# Side-chain chemistry at a nanobody interface with MUS81

A binder for a mainly helical surface faces a chemical problem: it must cover exposed nonpolar side chains while accommodating the polar groups that lie among them. The surface here belongs to the crossover junction endonuclease MUS81 from fabids, possibly a single domain of it, and the binder is a 120-residue nanobody. All structures and binding changes described come from computation, and none was measured at the bench.

Target sequence: MTVSDVFSIQLMQVPQVTEEVALAVLDLYPTLLSLARAYSLLESDVAAQEEMLRTQSNNVVNAGASKNIFHLVWGN

Starting nanobody: QVQLQESGGGLVQAGGSLRLSCAASGSIFRIIMTGWYRQAPGKQRELLASINVAGYIYYADSVKDRFTISRDNAKNTVYLQINSLKPEDTAVYYCNSIIASPRRPPDEYWGQGTQVTVSS

Co-folded model of the target and the binder:
Amino acid sequence: MTVSDVFSIQLMQVPQVTEEVALAVLDLYPTLLSLARAYSLLESDVAAQEEMLRTQSNNVVNAGASKNIFHLVWGN
Amino acid sequence: QVQLQESGGGLVQAGGSLRLSCAASGSIFRIIMTGWYRQAPGKQRELLASINVAGYIYYADSVKDRFTISRDNAKNTVYLQINSLKPEDTAVYYCNSIIASPRRPPDEYWGQGTQVTVSS
């Protein structure tokens, strides 16, 4: 099992994250590190962090999934 | 700078147990995820267990009945309890963490590894 497989497994544990949503996230951010770095660039702007994946995915990652993924990865 | 240090490995008889530790030190803002891996000679490194900042845990099927991952946030330390050990568990065990430091982007760190040897 590779690092990428672990990331996809973690995503599937998130409420409201379907396989389609998880694949859309992996297309944008192939590793947990890359996603964490993207959230880090938004510093303490929680609203922007919660909406980041929704916006970048053109709503393939819906608002609930986007918020839930942020809190899984960043731990707020 | 951030460093990871594994400990708790050693020689143990089959059926025995060990508790491995992965201690993170240095300038740490947030530990995003820690995973335990092992690599036996001639084999690829394999993921055994992980725990993320939100407390979500993963176990590989090969070990989920015998291994337990846990975390002590006050000590920035992640543990792997490895029970009912078999000779095929003989390997170098590594921890890997994604850690954010103040004023730096998150980065990935590996420990040096700790040897576990299970005698029959």

Numbering runs sequentially along each chain and follows no antibody scheme. Substitutions are always in the nanobody, and target residues are identified as such. Each step is compared with the parent sequence, the best design up to that point.

## The binding loops and the target's helical face

The first step changes proline 105 to serine and aspartate 107 to asparagine, and the design ranks level with the parent sequence. Pro105 only grazes target Arg37 and Ser40, whereas serine hydrogen-bonds to that arginine. Asn107 replaces a salt bridge to the same arginine with a hydrogen bond, so neutral partners appear sufficient there. The parent sequence stands.

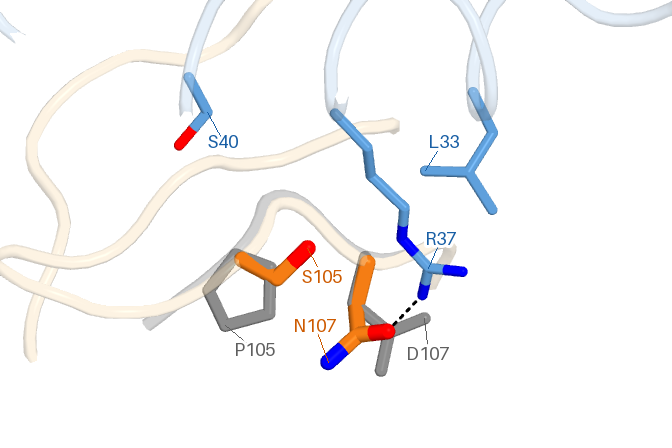
Proline 105 to serine and aspartate 107 to asparagine, with old side chains in gray, new ones in orange and target Leu33, Arg37 and Ser40 in blue. Here and below, any dashes link polar atoms that lie close in one sampled model; the text goes by what most predictions agree on, which may be fewer bonds.

Isoleucine 32 to serine, with alanine 54 to serine, is predicted to weaken binding greatly. Ile32 rests against target Val73 and Trp74, and Ala54 against target Leu72. The serines instead hydrogen-bond to the target backbone at Val73 and His71, which probably repays little of the lost nonpolar contact.

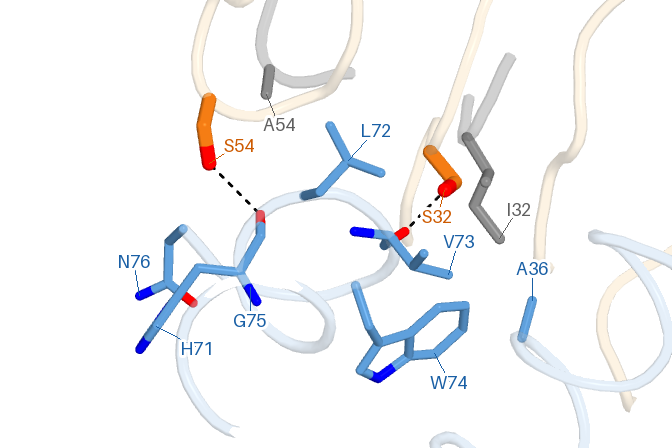
Isoleucine 32 to serine and alanine 54 to serine, near target His71, Leu72, Val73 and Trp74.

With arginine 30 to glutamate and tyrosine 56 to phenylalanine, the design ranks far lower. Arg30 lies along target Trp74 and hydrogen-bonds to its backbone, while glutamate, which cannot donate such a bond, finds no lasting partner. Phe56 keeps the tyrosine's contact with target Leu72 but loses target Gln13. Either loss could be responsible.

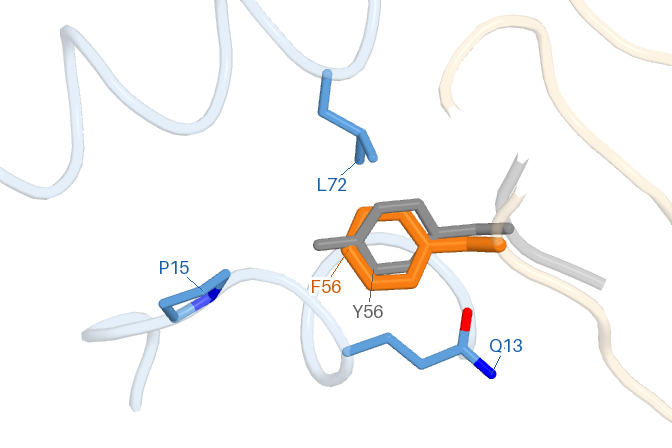
Tyrosine 56 to phenylalanine, beside target Gln13, Pro15 and Leu72.

Tyrosine 58 to histidine and proline 106 to phenylalanine make the nanobody much less likely to bind, by the model. In the parent sequence, Tyr58 touches target Met1 and Ile9, and Pro106 nestles among target Ala36, Arg37, Ser40 and Trp74. The variant cannot be placed reliably, so crowding by the phenyl ring is only a conjecture.

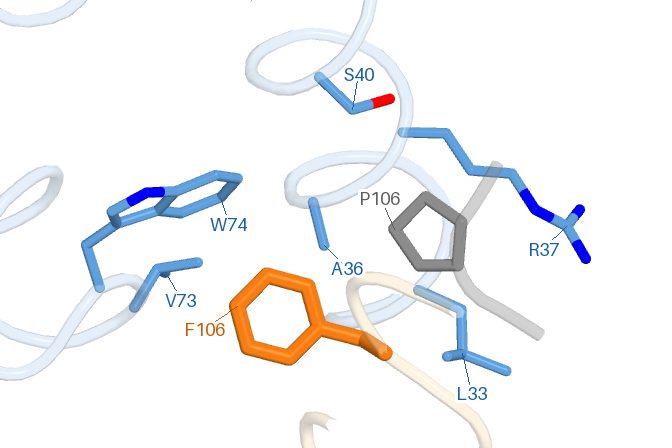
Proline 106 to phenylalanine, among target Ala36, Arg37, Ser40 and Trp74.

The next step, tyrosine 56 to glycine with isoleucine 98 to lysine, comes out far behind in the prediction. Glycine removes the ring that meets target Gln13 and Leu72, and lysine brings a charge to the position facing target Leu32 and Leu33. Both plausibly cost nonpolar contact, although the modelled arrangement is too uncertain to show it.

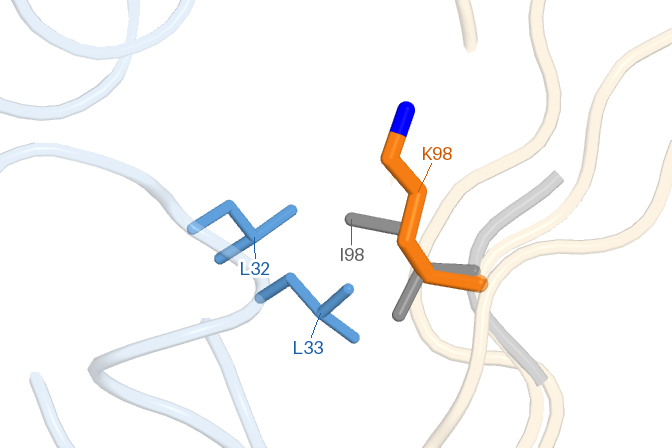
Isoleucine 98 to lysine, opposite target Leu32 and Leu33.

## CDR1 and the surrounding contacts

Arginine 30 to proline and aspartate 107 to glycine are together expected to reduce affinity sharply. Pro30 makes no persistent contact with target Trp74, and Gly107 gives up the salt bridge to target Arg37. Asn52 also loses its hydrogen bond to the backbone of target Leu72, and Pro106 its contact with target Trp74, suggesting a wider disturbance.

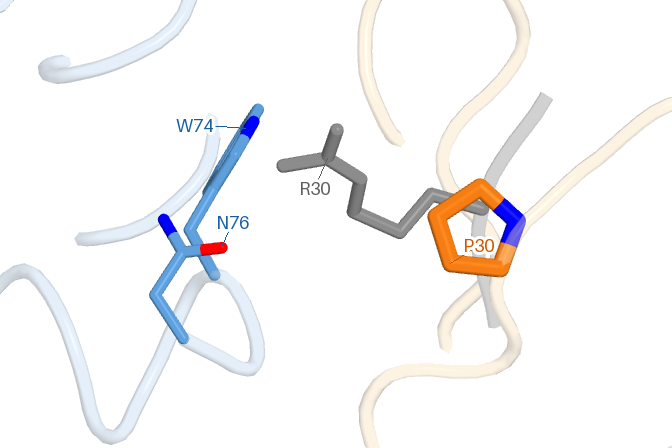
Arginine 30 to proline, near target Trp74 and Asn76.

A design carrying arginine 30 to tryptophan and methionine 33 to asparagine ranks lower. Trp30 leans on target Trp74 and Gly75 but lacks the backbone hydrogen bond. Met33 spans target Val6, Gln10 and Leu32, of which the shorter, polar asparagine reaches only Leu32. The Asn52 hydrogen bond disappears again.

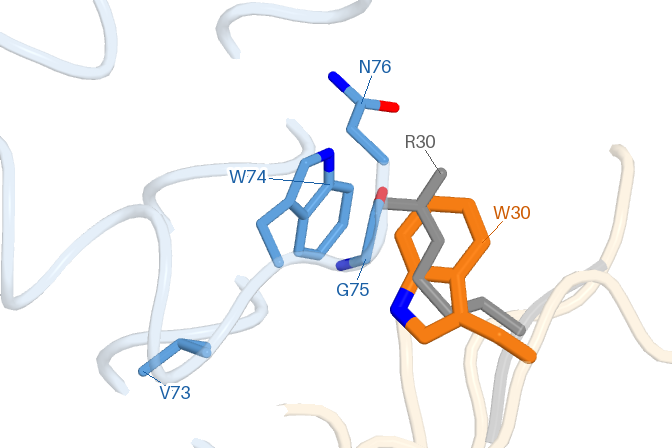
Arginine 30 to tryptophan, beside target Trp74 and Gly75.

Arginine 30 to lysine, with methionine 33 to phenylalanine, is predicted to strengthen binding. Lysine preserves both the contact with target Trp74 and the bond to its backbone, and Phe33 meets the same target residues as methionine. The contacts alone do not explain the gain, though a rigid ring may fill the space better. Both substitutions enter the parent sequence.

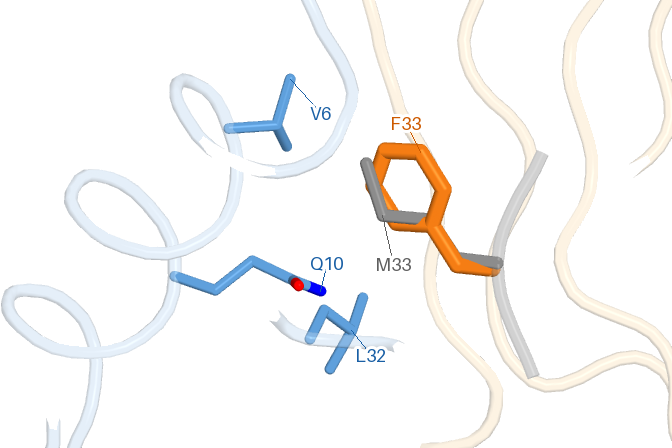
Methionine 33 to phenylalanine, against target Val6, Gln10 and Leu32.

Asparagine 52 to tyrosine and aspartate 107 to leucine leave predicted binding essentially unchanged. Tyr52 trades the backbone bond to target Leu72 for contact with target Gln10, Leu32 and Leu72, including a hydrogen bond to Gln10. However, Phe33 loses target Val6 and Gln10, and Leu107 merely brushes target Leu33 and Arg37. Gains and losses may cancel, and neither substitution is kept.

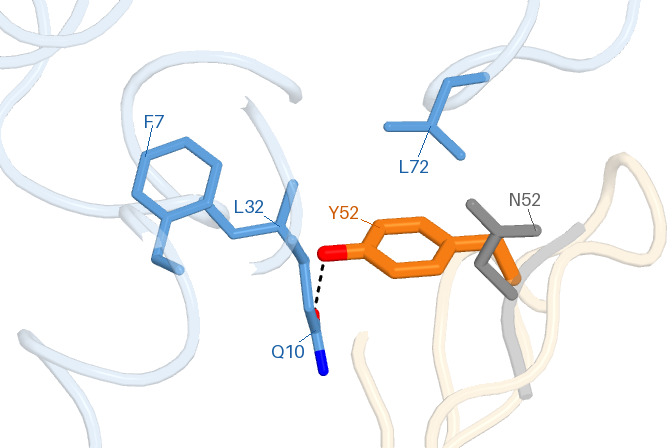
Asparagine 52 to tyrosine, among target Gln10, Leu32 and Leu72.

When asparagine 96 to histidine accompanies isoleucine 98 to glutamate, the design falls far behind in the prediction. Position 96 remains only marginally in touch with target Val3. Glu98 still lies against target Leu32 and Leu33, so the likely cost is a carboxylate shielded from water by nonpolar neighbours, consistent with the earlier lysine variant.

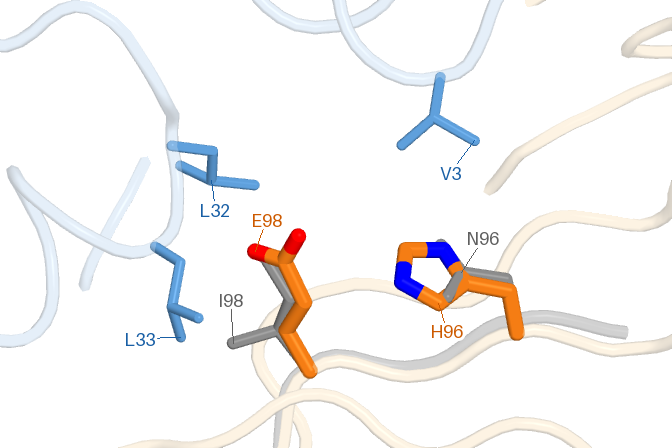
Asparagine 96 to histidine and isoleucine 98 to glutamate, near target Val3, Leu32 and Leu33.

Phenylalanine 29 to methionine, paired with proline 106 to glutamine, ranks far lower. Phe29 hardly reaches target Trp74, whereas Pro106 has close contacts and a backbone hydrogen bond to target Arg37. That casts suspicion on the glutamine, but no trustworthy complex emerges, and Phe29 may also support its own loop.

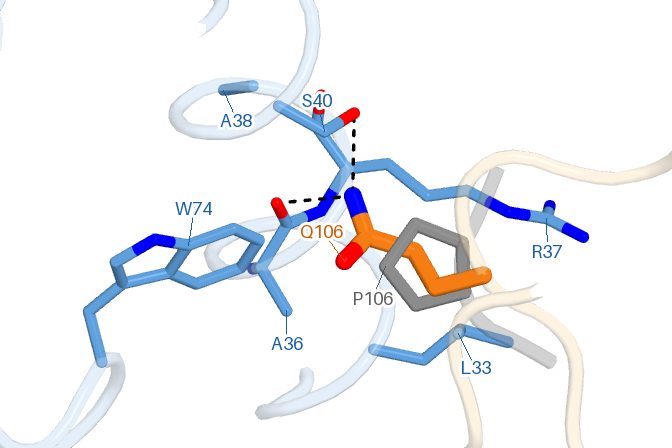
Proline 106 to glutamine, near target Ala36, Arg37, Ser40 and Trp74.

## CDR2 and the two ends of the target chain

Asparagine 52 to isoleucine and tyrosine 58 to isoleucine are expected to enhance affinity. Ile52 exchanges the backbone hydrogen bond for contact with target Gln10, Leu32 and Leu72. Tyr58 touches only target Ile9 in this parent sequence, while Ile58 also reaches target Met1, Val6 and Gln10. Branched aliphatic groups seem to fit this largely nonpolar surface well, and both are carried forward.

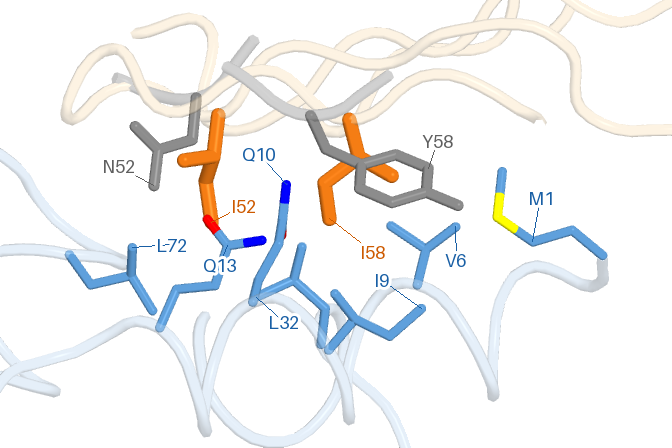
Asparagine 52 to isoleucine and tyrosine 58 to isoleucine, with target Met1, Val6, Ile9, Gln10, Leu32 and Leu72.

Valine 53 to tyrosine, with isoleucine 58 to arginine, makes the design less likely to bind, by the model. Tyr53 covers target Val73, Trp74 and Gly75, just as valine does. Arg58 retains only target Ile9, and framework Tyr37 loses target Val3, so poorer coverage of the target's N-terminal region is the more visible explanation.

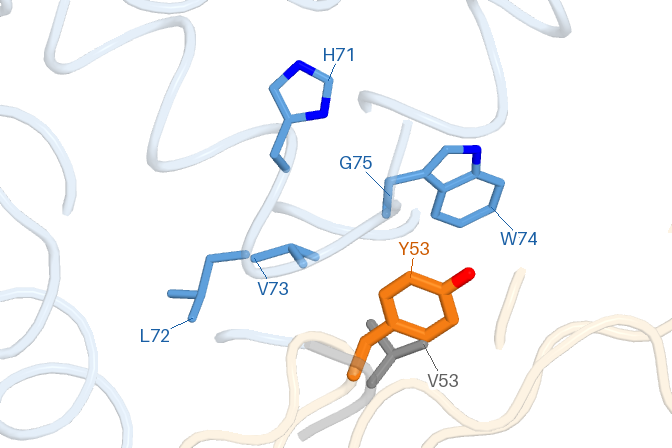
Valine 53 to tyrosine, over target Val73, Trp74 and Gly75.

The step combining isoleucine 58 to valine and alanine 100 to leucine comes out ahead in the prediction. Valine keeps all of the isoleucine's partners, and Leu100 reaches target Trp74 from a position that had no stable contact. Framework Leu47 and Ala60 gain target Val3 and Met1 respectively, and the Tyr56 backbone bonds to target Gln10. Either substitution may contribute, and both join the parent sequence.

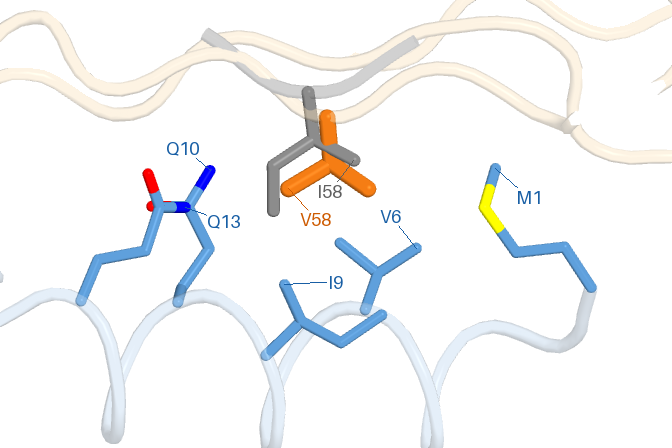
Isoleucine 58 to valine, against target Met1, Val6, Ile9 and Gln10.

Alanine 54 to valine and leucine 100 to isoleucine are predicted to weaken binding. The positions still touch target Leu72 and Trp74 respectively, but Ile32 loses target Val73, and Val53 loses target Val73 and Trp74. Branching close to the backbone may push these neighbours out of place.

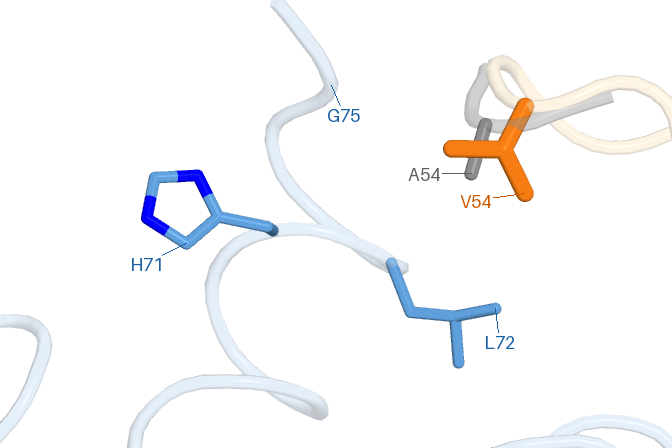
Alanine 54 to valine, beside target His71, Leu72 and Gly75.

## The region around target Arg37 and Trp74

With tyrosine 56 to histidine and proline 106 to threonine, expected affinity drops steeply. His56 keeps target Leu72 and the backbone bond to target Gln10, but loses target Gln13. Thr106 holds target Arg37 and hydrogen-bonds to target Ser40, yet gives up target Ala36 and Trp74. The new polar bond apparently cannot offset the combined losses.

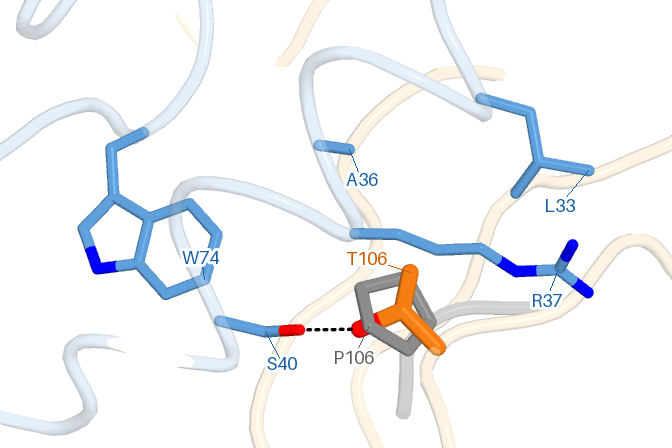
Proline 106 to threonine, near target Ala36, Arg37, Ser40 and Trp74.

Isoleucine 32 to leucine and aspartate 107 to asparagine yield a design that ranks about the same. The nanobody's Leu32 shifts its contact from target Val73 to Trp74, and Asn107 again hydrogen-bonds to target Arg37 in place of the salt bridge. Both exchanges look chemically tolerable, and the parent sequence is retained.

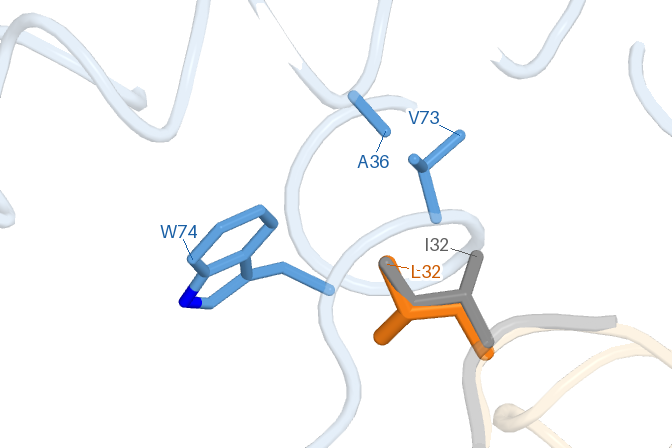
Isoleucine 32 to leucine, near target Ala36, Val73 and Trp74.

Isoleucine 57 to arginine, with proline 106 to valine, makes little difference to the prediction, and the parent sequence stays. Position 57 only skims target Gln10 in either form. Val106 loses target Ser40 and Trp74 but keeps target Ala36, Arg37 and the backbone hydrogen bond. Because threonine is similar in size and loses target Ala36, a compact nonpolar group may be what matters.

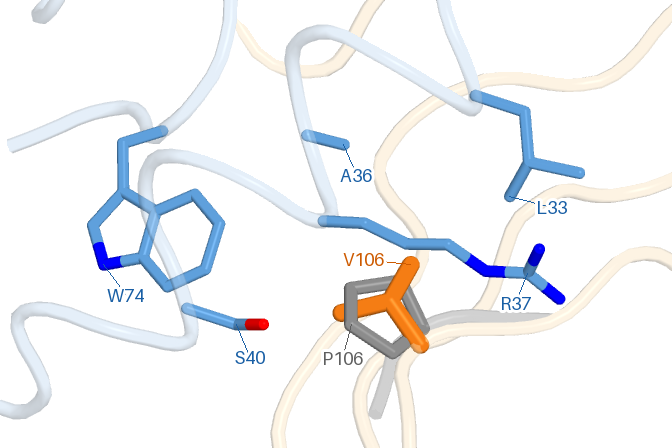
Proline 106 to valine, among target Ala36, Arg37, Ser40 and Trp74.

## What the target asks of a binder

The best design overall differs from the start by Lys30, Phe33, Ile52, Val58 and Leu100. It ranks far higher than the starting nanobody, and its interface is predicted with confidence.

Final nanobody: QVQLQESGGGLVQAGGSLRLSCAASGSIFKIIFTGWYRQAPGKQRELLASIIVAGYIVYADSVKDRFTISRDNAKNTVYLQINSLKPEDTAVYYCNSIILSPRRPPDEYWGQGTQVTVSS

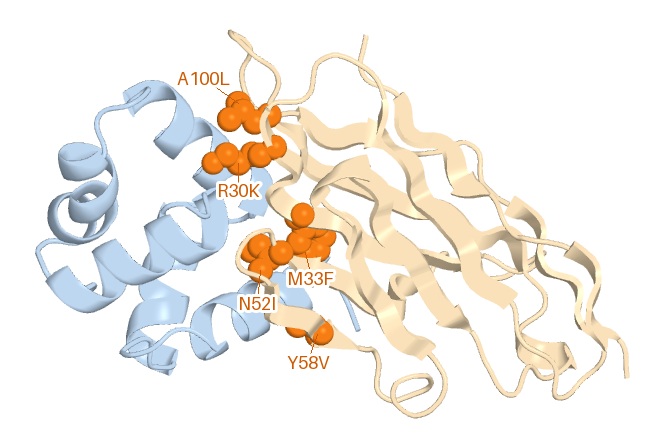
The whole final complex, with the target in pale blue, the nanobody in pale orange and side chains that differ from the start as orange spheres.

Because substitutions come in pairs, preferences at single positions remain inferences. The predictions chiefly favor well-fitted nonpolar contact. Phe33, Ile52 and Ile98 cover target Leu32, with Ile98 extending to target Leu33. A small branched residue at 58 lies on target Met1, Val6 and Ile9, supported by the framework. The target stretch from Leu72 to Trp74 suits isoleucine or leucine at 32, valine at 53, alanine at 54 and leucine at 100.

At the edges, the predictions favor lysine or arginine at 30, which can lie along target Trp74 and bond to its backbone, and tyrosine at 56, which reaches target Gln13. Position 106 suits proline or valine, while the salt bridge from 107 to target Arg37 appears dispensable.

The features to avoid, by the same predictions, are charge at 58 or 98, small polar replacements at 32, 33 or 54, and bulky or polar residues at 106. On this surface, an added hydrogen bond seldom appears to compensate for lost nonpolar contact.